Mutations in an antibody Fv directed at an NTF2-related export protein

An isoleucine in a target loop, contacted by both antibody chains, marks this site on an NTF2-related export protein from Mycosphaerellaceae. All structures and binding changes described here are computed predictions, not laboratory measurements.

Target sequence, possibly a single domain: MEDVHDIGRAFVVRVYQLWDDEARRSDLKPLYKIDSTLSFGSTIMGYTGAGADILENVLNICPPATRHEIVSIDSQGSRDDMIVLAVGKVFIDKSKDPLYFSEVFHLKTEIPGDSASRYILKDIIRMTKAA

Starting Fv: VH: DVQLQESGPSLVKPSQTLSLTCSVTGDSVSSQNYSWIRKFPGNRLEYMGYVSFSGSSHYNPSLKSRISITRDTSKNQYYLDLNSVTTEDTATYYCANGFFQYWGQGTLVTVSA VL: DIVLTQSPATLSVTPGNSVSLSCRASQSDSWLQHWYQQKSHESPRLLIKATSKRVSGIPSRFSGSGSGTDFTLSINSVETEDFGMYFCQQIDVDYVTFGGGTKLEIK

Backbone model:
């Protein structure tokens, strides 16, 4: 049985690999389901949305290129229902000055015990110029 | 698709409050941040501030405490109030979403005695 | 405070020729840089976001580039519909600044 910390870390690392590769961002679409919500804020550009179309809607606003540098990932819960907090730096486009991010994922499996059915129920992103 | 439309008076007297409404269709005013921008004679653009998807408001410091941006989620509208106006506030006022993809047509407000 | 300086203030071009519009920021600590077109009696139209990303529906003759403090909007083979004002915008976490604009006019 995998430790929830290992599960949460692998999930976050994969999500940021996909986000940071603009050609692969659409591979994130299946992670959001009808009961999913996403918000990001604490900047001039804020967004909140719900449903299976979240990623499509976010991609339609044409988000900039990103590179995430993860500082910490903390997980609590069970393999089928867990909260994951990721904290670190994100570099936008060609900027060498980071923004500091915190992202909370509430992850669930649609099929208990089936890691392939894991999806994002809730996703909250906040960013600042100072850590 | 998303459409924004400014409405309000085209003429305001000095020392009064300029009040404008932005009506949003095709999106919820509570799903994104929504902004006010103005363009002065001579083509200078100034960002005025926004109301967030959660209802908090943030303002350009240059407008000090004269500005208020609020919203009404039941009407799907957000508002600009600019107090104690002078002729220097004569401008075309635009509403826009927080990603600046969608802008209203703009409304010219003249401040004149 | 960040100041965006656009140059030239006016650029005269014969349709079919290519041009470049410059935007220089006083500091390089911005989050995002955007470009807008504004024709007479119209609202600003977002052309390029995040320095180089063309917005859906914008013709491929428009492109953006730059880094640090220096940003460029390029228009290949200018068409008569392209004449008007062009503004750069810099977005930071807590504020937004616009450049003074470049007027693109027929030569």
């Amino acid at each position: 049985m995998e430790d929830v910390h290992d599960i949460g870390r692998a999930f976050v690392v994969r999500v940021y690999q996909l986000w940071d590769d603009e050609a692969r961002r659409s591979d994130l679409k299946p992670l959001y389901k009808i009961d999913s919500t996403l918000s990001f804020g604490s900047t001039i550009m804020g967004y909140t949305g719900a449903g299976a179309d979240i990623l499509e809607n976010v991609l339609n606003i044409c988000p900039p290129a990103t590179r995430h540098e993860i500082v910490s990932i903390d997980s609590q819960g069970s393999r089928d229902d867990m909260i994951v907090l990721a904290v670190g730096k994100v570099f936008i486009d060609k900027s060498k000055d980071p923004l500091y991010f915190s992202e909370v994922f509430h992850l669930k499996t649609e099929i208990p015990g089936d890691s392939a059915s894991r999806y994002i129920l809730k996703d909250i992103i906040r960013m600042t110029k100072a850590a | 698709d998303v459409q924004l439309q400014e409405s309000g008076p085209s003429l305001v007297k000095p020392s009064q409050t300029l009040s404008l409404t932005c009506s949003v269709t095709g999106d919820s005013v509570s799903s994104q941040n929504y902004s006010w921008i103005r363009k002065f004679p001579g083509n200078r653009l100034e960002y005025m501030g926004y109301v967030s998807f959660s209802g908090s408001s943030h303002y350009n410091p240059s407008l000090k405490s004269r500005i208020s941006i609020t919203r009404d989620t039941s009407k799907n509208q957000y508002y600009l109030d600019l107090n104690s106006v002078t002729t220097e506030d004569t401008a075309t006022y635009y509403c826009a979403n927080g990603f600046f993809q969608y802008w209203g047509q703009g409304t010219l407000v003249t401040v004149s005695a | 405070d960040i100041v965006l300086t656009q140059s030239p203030a006016t650029l005269s071009v014969t349709p079919g020729n290519s041009v470049s519009l410059s935007c220089r920021a006083s500091q390089s600590d911005s989050w995002l840089q955007h470009w807008y077109q504004q024709k007479s009696h119209e609202s600003p139209r977002l052309l390029i976001k995040a320095t180089s990303k063309r917005v859906s529906g914008i013709p491929s003759r428009f492109s953006g580039s730059g880094s640090g403090t220096d940003f460029t909007l390029s228009i290949n083979s200018v068409e008569t519909e392209d004449f008007g004002m062009y503004f750069c915008q810099q977005i930071d976490v807590d504020y937004v600044t616009f450049g003074g604009g470049t007027k693109l006019e027929i030569k």

Numbering is sequential along each chain. Antibody residues are labelled HC (heavy chain) or LC (light chain), and unlabelled residues belong to the target. Each step mutates the template, the best design so far. Initially, both chains surround Ile44, while HC Phe99 rests against Phe40, Met45, Tyr47 and Ile61.

Step 1 changes HC serine 31 to arginine and LC tryptophan 31 to tyrosine, each in CDR1. Predicted affinity rises, and this becomes the template. The arginine keeps the backbone hydrogen bond to Thr48 and lays its long side chain against Tyr47. The smaller tyrosine retains hydrophobic Ile92 and Leu99 but leaves Thr43, Met45 and Met127. Either mutation could be responsible.

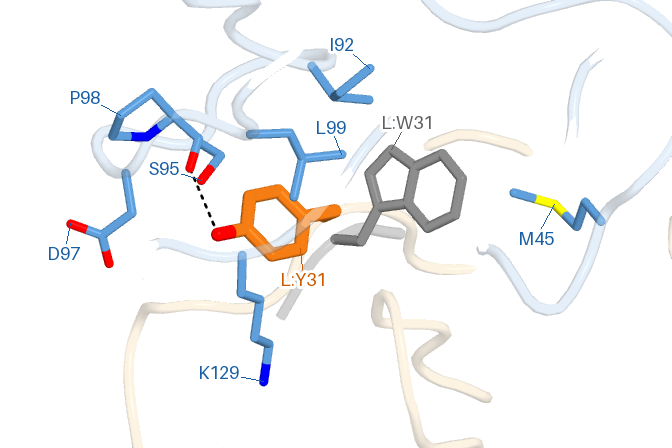
LC tryptophan 31 to tyrosine near Ile92 and Leu99, with the old side chain gray, the new one orange and target residues blue. The close-ups each come from a single predicted structure, whose polar contacts are dashed; some don't hold up in repeat predictions, and the text doesn't count them.

Step 2 changes HC phenylalanine 53 to tyrosine and HC serine 54 to glycine, in CDR2. The design ranks about the same and is not kept. The ring stays on Gly46, Tyr47 and Thr48, apparently just trading Phe40 and Gly41 for Ser39. HC position 54 has no stable contact either way.

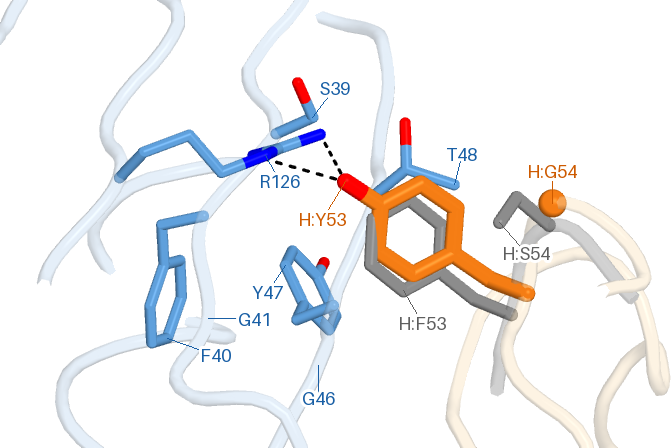
HC phenylalanine 53 to tyrosine and HC serine 54 to glycine, with Ser39 and Tyr47.

Step 3 combines HC phenylalanine 53 to tyrosine with LC serine 30 to isoleucine (CDR1) and LC tyrosine 95 to serine (CDR3). The prediction is level, so the template stands. The ring shifts as before, and both LC positions only graze the target, which may explain their apparent indifference.

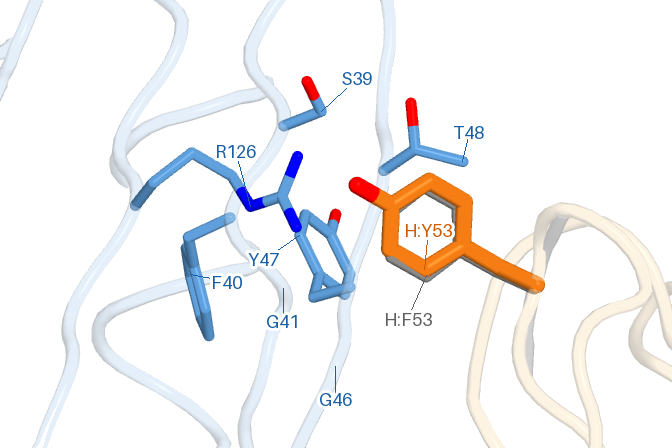
HC phenylalanine 53 to tyrosine beside Gly46, Tyr47 and Thr48.

Step 4 makes HC asparagine 33 to histidine (CDR1), LC aspartate 29 to valine (CDR1), LC serine 30 to isoleucine and LC tyrosine 95 to serine. It comes out ahead in the prediction and replaces the template. The histidine loses the asparagine's hydrogen bonds to the Thr43 and Ile44 backbone, but keeps the backbone pairing with Gly46 and extends its packing to Met45. LC Ile30 now reaches Asp97 and Leu99, and the valine removes a negative charge near Asp97. Since the mutations at LC 30 and 95 brought no gain in step 3, the histidine or valine probably contributes.

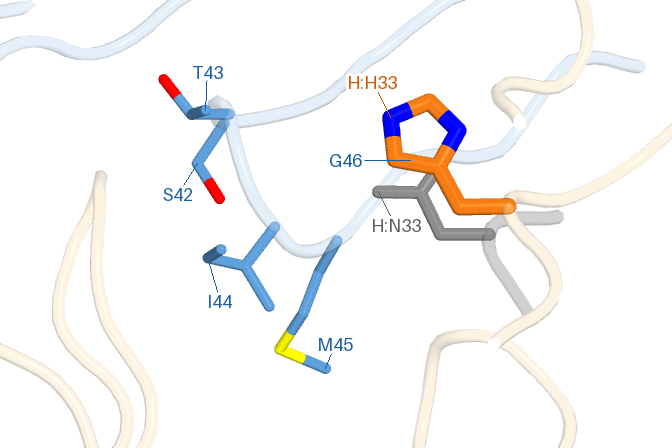
HC asparagine 33 to histidine beside Ile44, Met45 and Gly46.

Step 5 changes LC isoleucine 30 to tyrosine and framework LC lysine 49 to isoleucine. The result ranks worse and is dropped. The tyrosine exchanges Leu99 for polar Ser95, plausibly a poorer partner. Isoleucine touches Ile61 but cannot donate the lysine's hydrogen bond to that residue's backbone, and the Cys62 contact goes too.

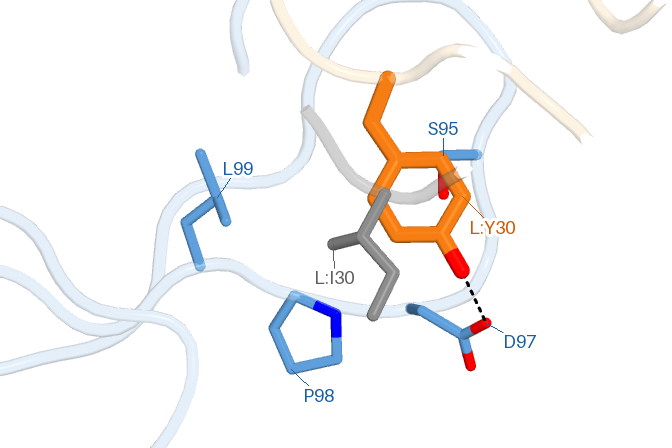
LC isoleucine 30 to tyrosine, with Ser95, Asp97 and Leu99.

Step 6 changes LC serine 28 to phenylalanine and LC leucine 32 to glutamine, in CDR1. Predicted affinity falls sharply, and the template is retained. The phenylalanine picks up Ser95. The glutamine hydrogen-bonds to the Ile61 backbone, which LC Lys49 releases, but abandons the leucine's packing against Met45 and Pro64. A polar amide probably suits that nonpolar patch poorly.

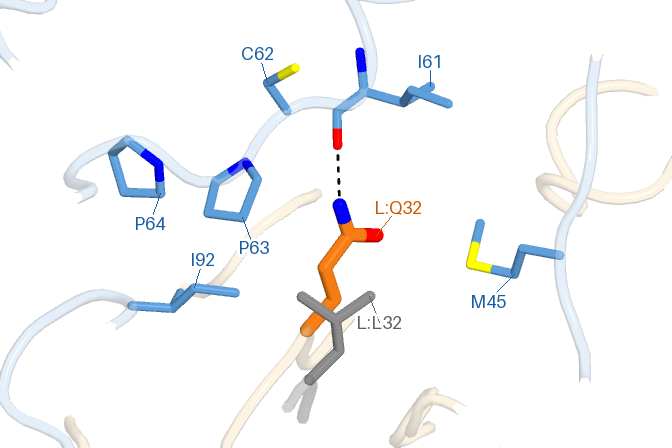
LC leucine 32 to glutamine near Met45, Ile61 and Pro64.

Step 7 introduces HC serine 30 to lysine (CDR1), HC phenylalanine 53 to proline and LC aspartate 94 to asparagine (CDR3). This design comes out behind in the prediction and is set aside. Proline hardly reaches the strand from Gly46 to Thr48 that the ring covered, and neutral asparagine swaps a salt bridge with Lys129 for a hydrogen bond to Thr43. Either loss could matter, while HC position 30 stays peripheral.

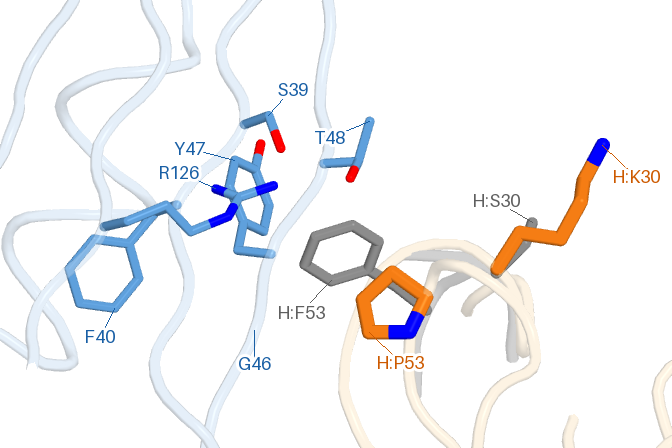
HC phenylalanine 53 to proline and HC serine 30 to lysine, with Tyr47 and Thr48.

Step 8 makes HC serine 30 to threonine, HC phenylalanine 53 to tyrosine and LC tyrosine 31 to leucine. It ranks far worse, leaving the template unchanged. The threonine only brushes Thr48, and HC Tyr53 adds a hydrogen bond to Arg126. The leucine holds Leu99 and gains Met45 but loses Ile92 and Met127, and packing around Ile44 and Pro64 thins. Because HC Tyr53 was tolerated earlier, losing the LC ring is the likeliest cause.

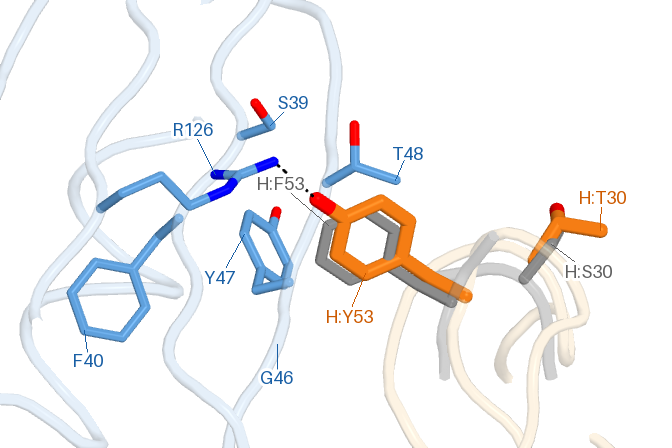
HC phenylalanine 53 to tyrosine and HC serine 30 to threonine, with Thr48 and Arg126.

Step 9 changes HC phenylalanine 99 to threonine and LC aspartate 94 to glutamine, each in CDR3. A large fall in predicted affinity follows, and neither is kept. Threonine still meets Met45 and Ile61 but seems too small to reach aromatic Phe40 and Tyr47. The glutamine also forfeits the salt bridge with Lys129.

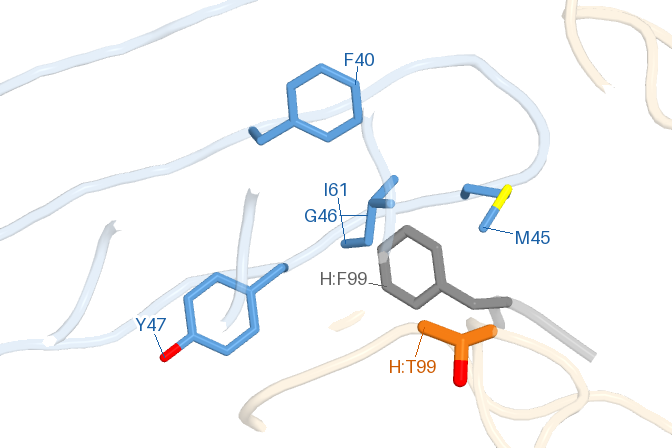
HC phenylalanine 99 to threonine among Phe40, Met45, Tyr47 and Ile61.

Step 10 changes HC phenylalanine 53 to serine and LC threonine 51 to tyrosine, each in CDR2. The pair ranks worse and is discarded. Serine hydrogen-bonds to Thr48 and the tyrosine settles against Asp93, but these gains apparently do not replace a ring lying along the strand.

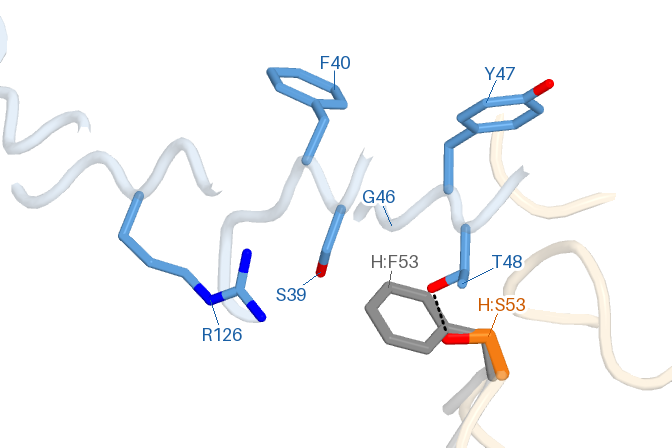
HC phenylalanine 53 to serine beside Gly46, Tyr47 and Thr48.

Step 11 makes HC glycine 98 to glutamate, HC phenylalanine 99 to leucine and LC valine 96 to leucine, all in CDR3, plus LC alanine 50 to tyrosine in CDR2. It comes out far behind in the prediction, and the template stays. The glutamate contacts Met45 and bonds to the Gly46 backbone, the tyrosine spans Cys62 to Pro64, and LC Leu96 remains on Ile44. HC Leu99, however, keeps only Ile61. Losing that ring again is a plausible cause, though the added bulk and charge may share the blame.

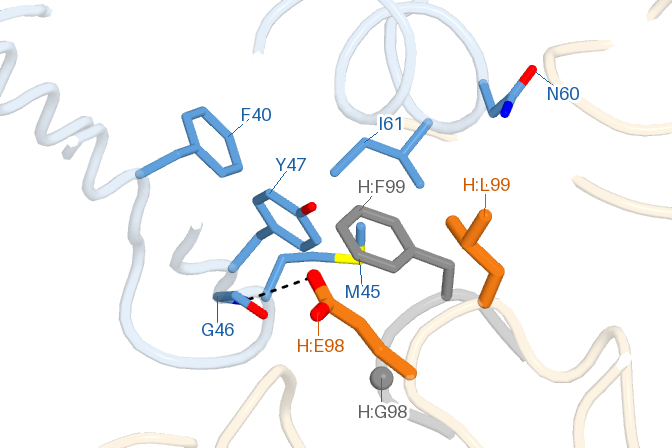
HC phenylalanine 99 to leucine and HC glycine 98 to glutamate, with Phe40, Met45 and Ile61.

Step 12 combines HC phenylalanine 53 to tyrosine, HC histidine 58 to glycine (CDR2) and LC glutamine 33 to phenylalanine (CDR1). The design ranks better and becomes the template. The tyrosine keeps the strand packing and hydrogen-bonds to Arg126, and HC Gln32 gains Tyr47. The glycine gives up a faint touch on Ile44, and LC position 33 has no lasting target contact. As this tyrosine accompanied no gain before, the other mutations may act indirectly, and the contacts do not settle why.

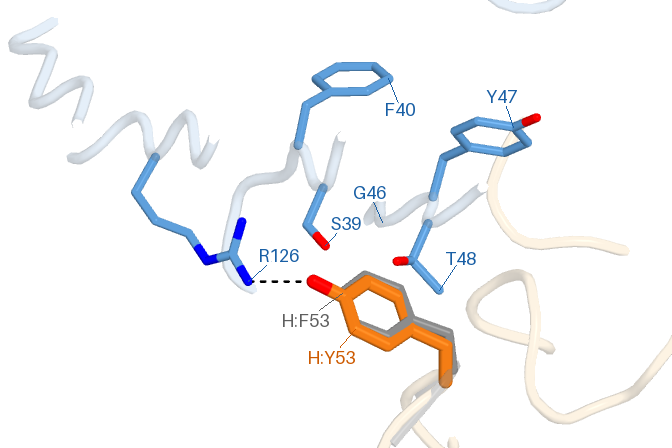
HC phenylalanine 53 to tyrosine, with Tyr47 and Arg126.

Step 13 makes LC valine 29 to leucine, LC lysine 49 to phenylalanine, LC valine 93 to arginine (CDR3) and LC aspartate 94 to isoleucine. Predicted affinity falls steeply, and the set is dropped. In this template, LC Val93 nestles among Ser42, Leu99, Met127, Thr128 and Lys129 while its backbone bonds to Thr43 and Ile44. Arginine keeps only Thr128 and Lys129, probably being too long and bringing like charge toward the lysine. The other new side chains only skim the target.

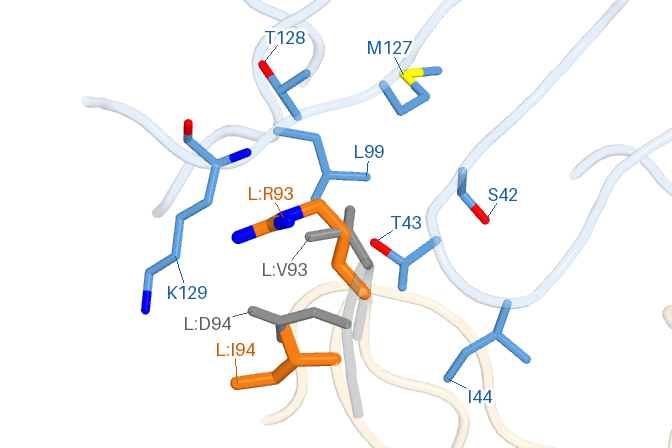
LC valine 93 to arginine and LC aspartate 94 to isoleucine, with Thr43, Ile44 and Lys129.

Step 14 makes HC arginine 31 to serine, LC valine 29 to leucine, LC isoleucine 30 to leucine and LC lysine 49 to phenylalanine. Predicted affinity holds steady, and the template stands. The serine loses Tyr47 but retains the Thr48 backbone bond, LC Leu30 keeps Asp97 and Leu99, and LC Phe49 rests on Cys62. Tolerance of the mutations at LC 29 and 49 points to LC 93 or 94 as the problem in step 13.

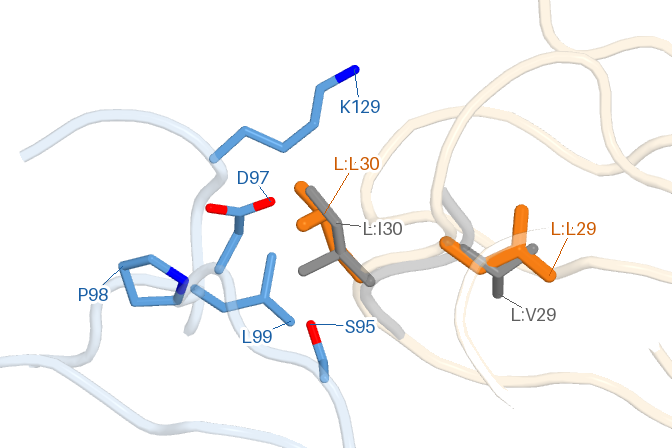
LC isoleucine 30 to leucine and LC valine 29 to leucine, with Asp97 and Leu99.

The best design carries the mutations of steps 1, 4 and 12. It ranks far better than the start, with a confidently predicted interface.

Its sequence: VH: DVQLQESGPSLVKPSQTLSLTCSVTGDSVSRQHYSWIRKFPGNRLEYMGYVSYSGSSGYNPSLKSRISITRDTSKNQYYLDLNSVTTEDTATYYCANGFFQYWGQGTLVTVSA VL: DIVLTQSPATLSVTPGNSVSLSCRASQSVIYLFHWYQQKSHESPRLLIKATSKRVSGIPSRFSGSGSGTDFTLSINSVETEDFGMYFCQQIDVDSVTFGGGTKLEIK

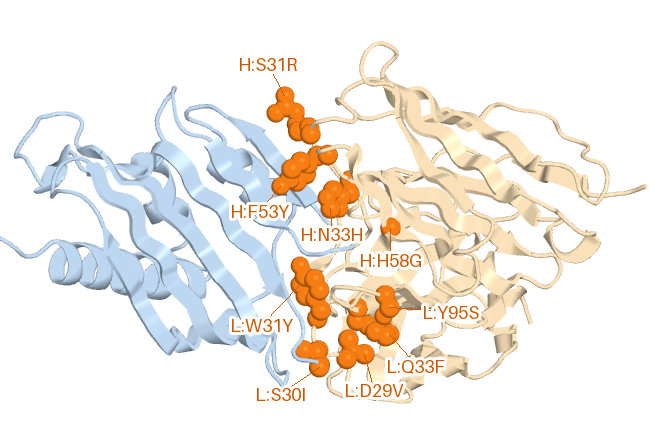
The final complex, with the target pale blue, the Fv pale orange and side chains differing from the start as orange spheres.

The predictions favor a binder that surrounds Ile44 and hydrogen-bonds to the backbone from Thr43 to Thr48, here through HC Arg31, HC His33, HC Tyr50 and LC Val93. They favor aromatic rings at HC 99 against Phe40, Met45, Tyr47 and Ile61, at HC 53 along the strand, and at LC 31 against Ile92, Leu99 and Met127. Aliphatic side chains suit LC 30, 32 and 93, and the best design retains salt bridges from LC Asp92 to Lys129 and LC Lys53 to Glu22. Although no mutation is tested alone, the predictions argue against shrinking those rings, making LC 32 polar, placing a long cation at LC 93 or, less certainly, removing the acid at LC 94.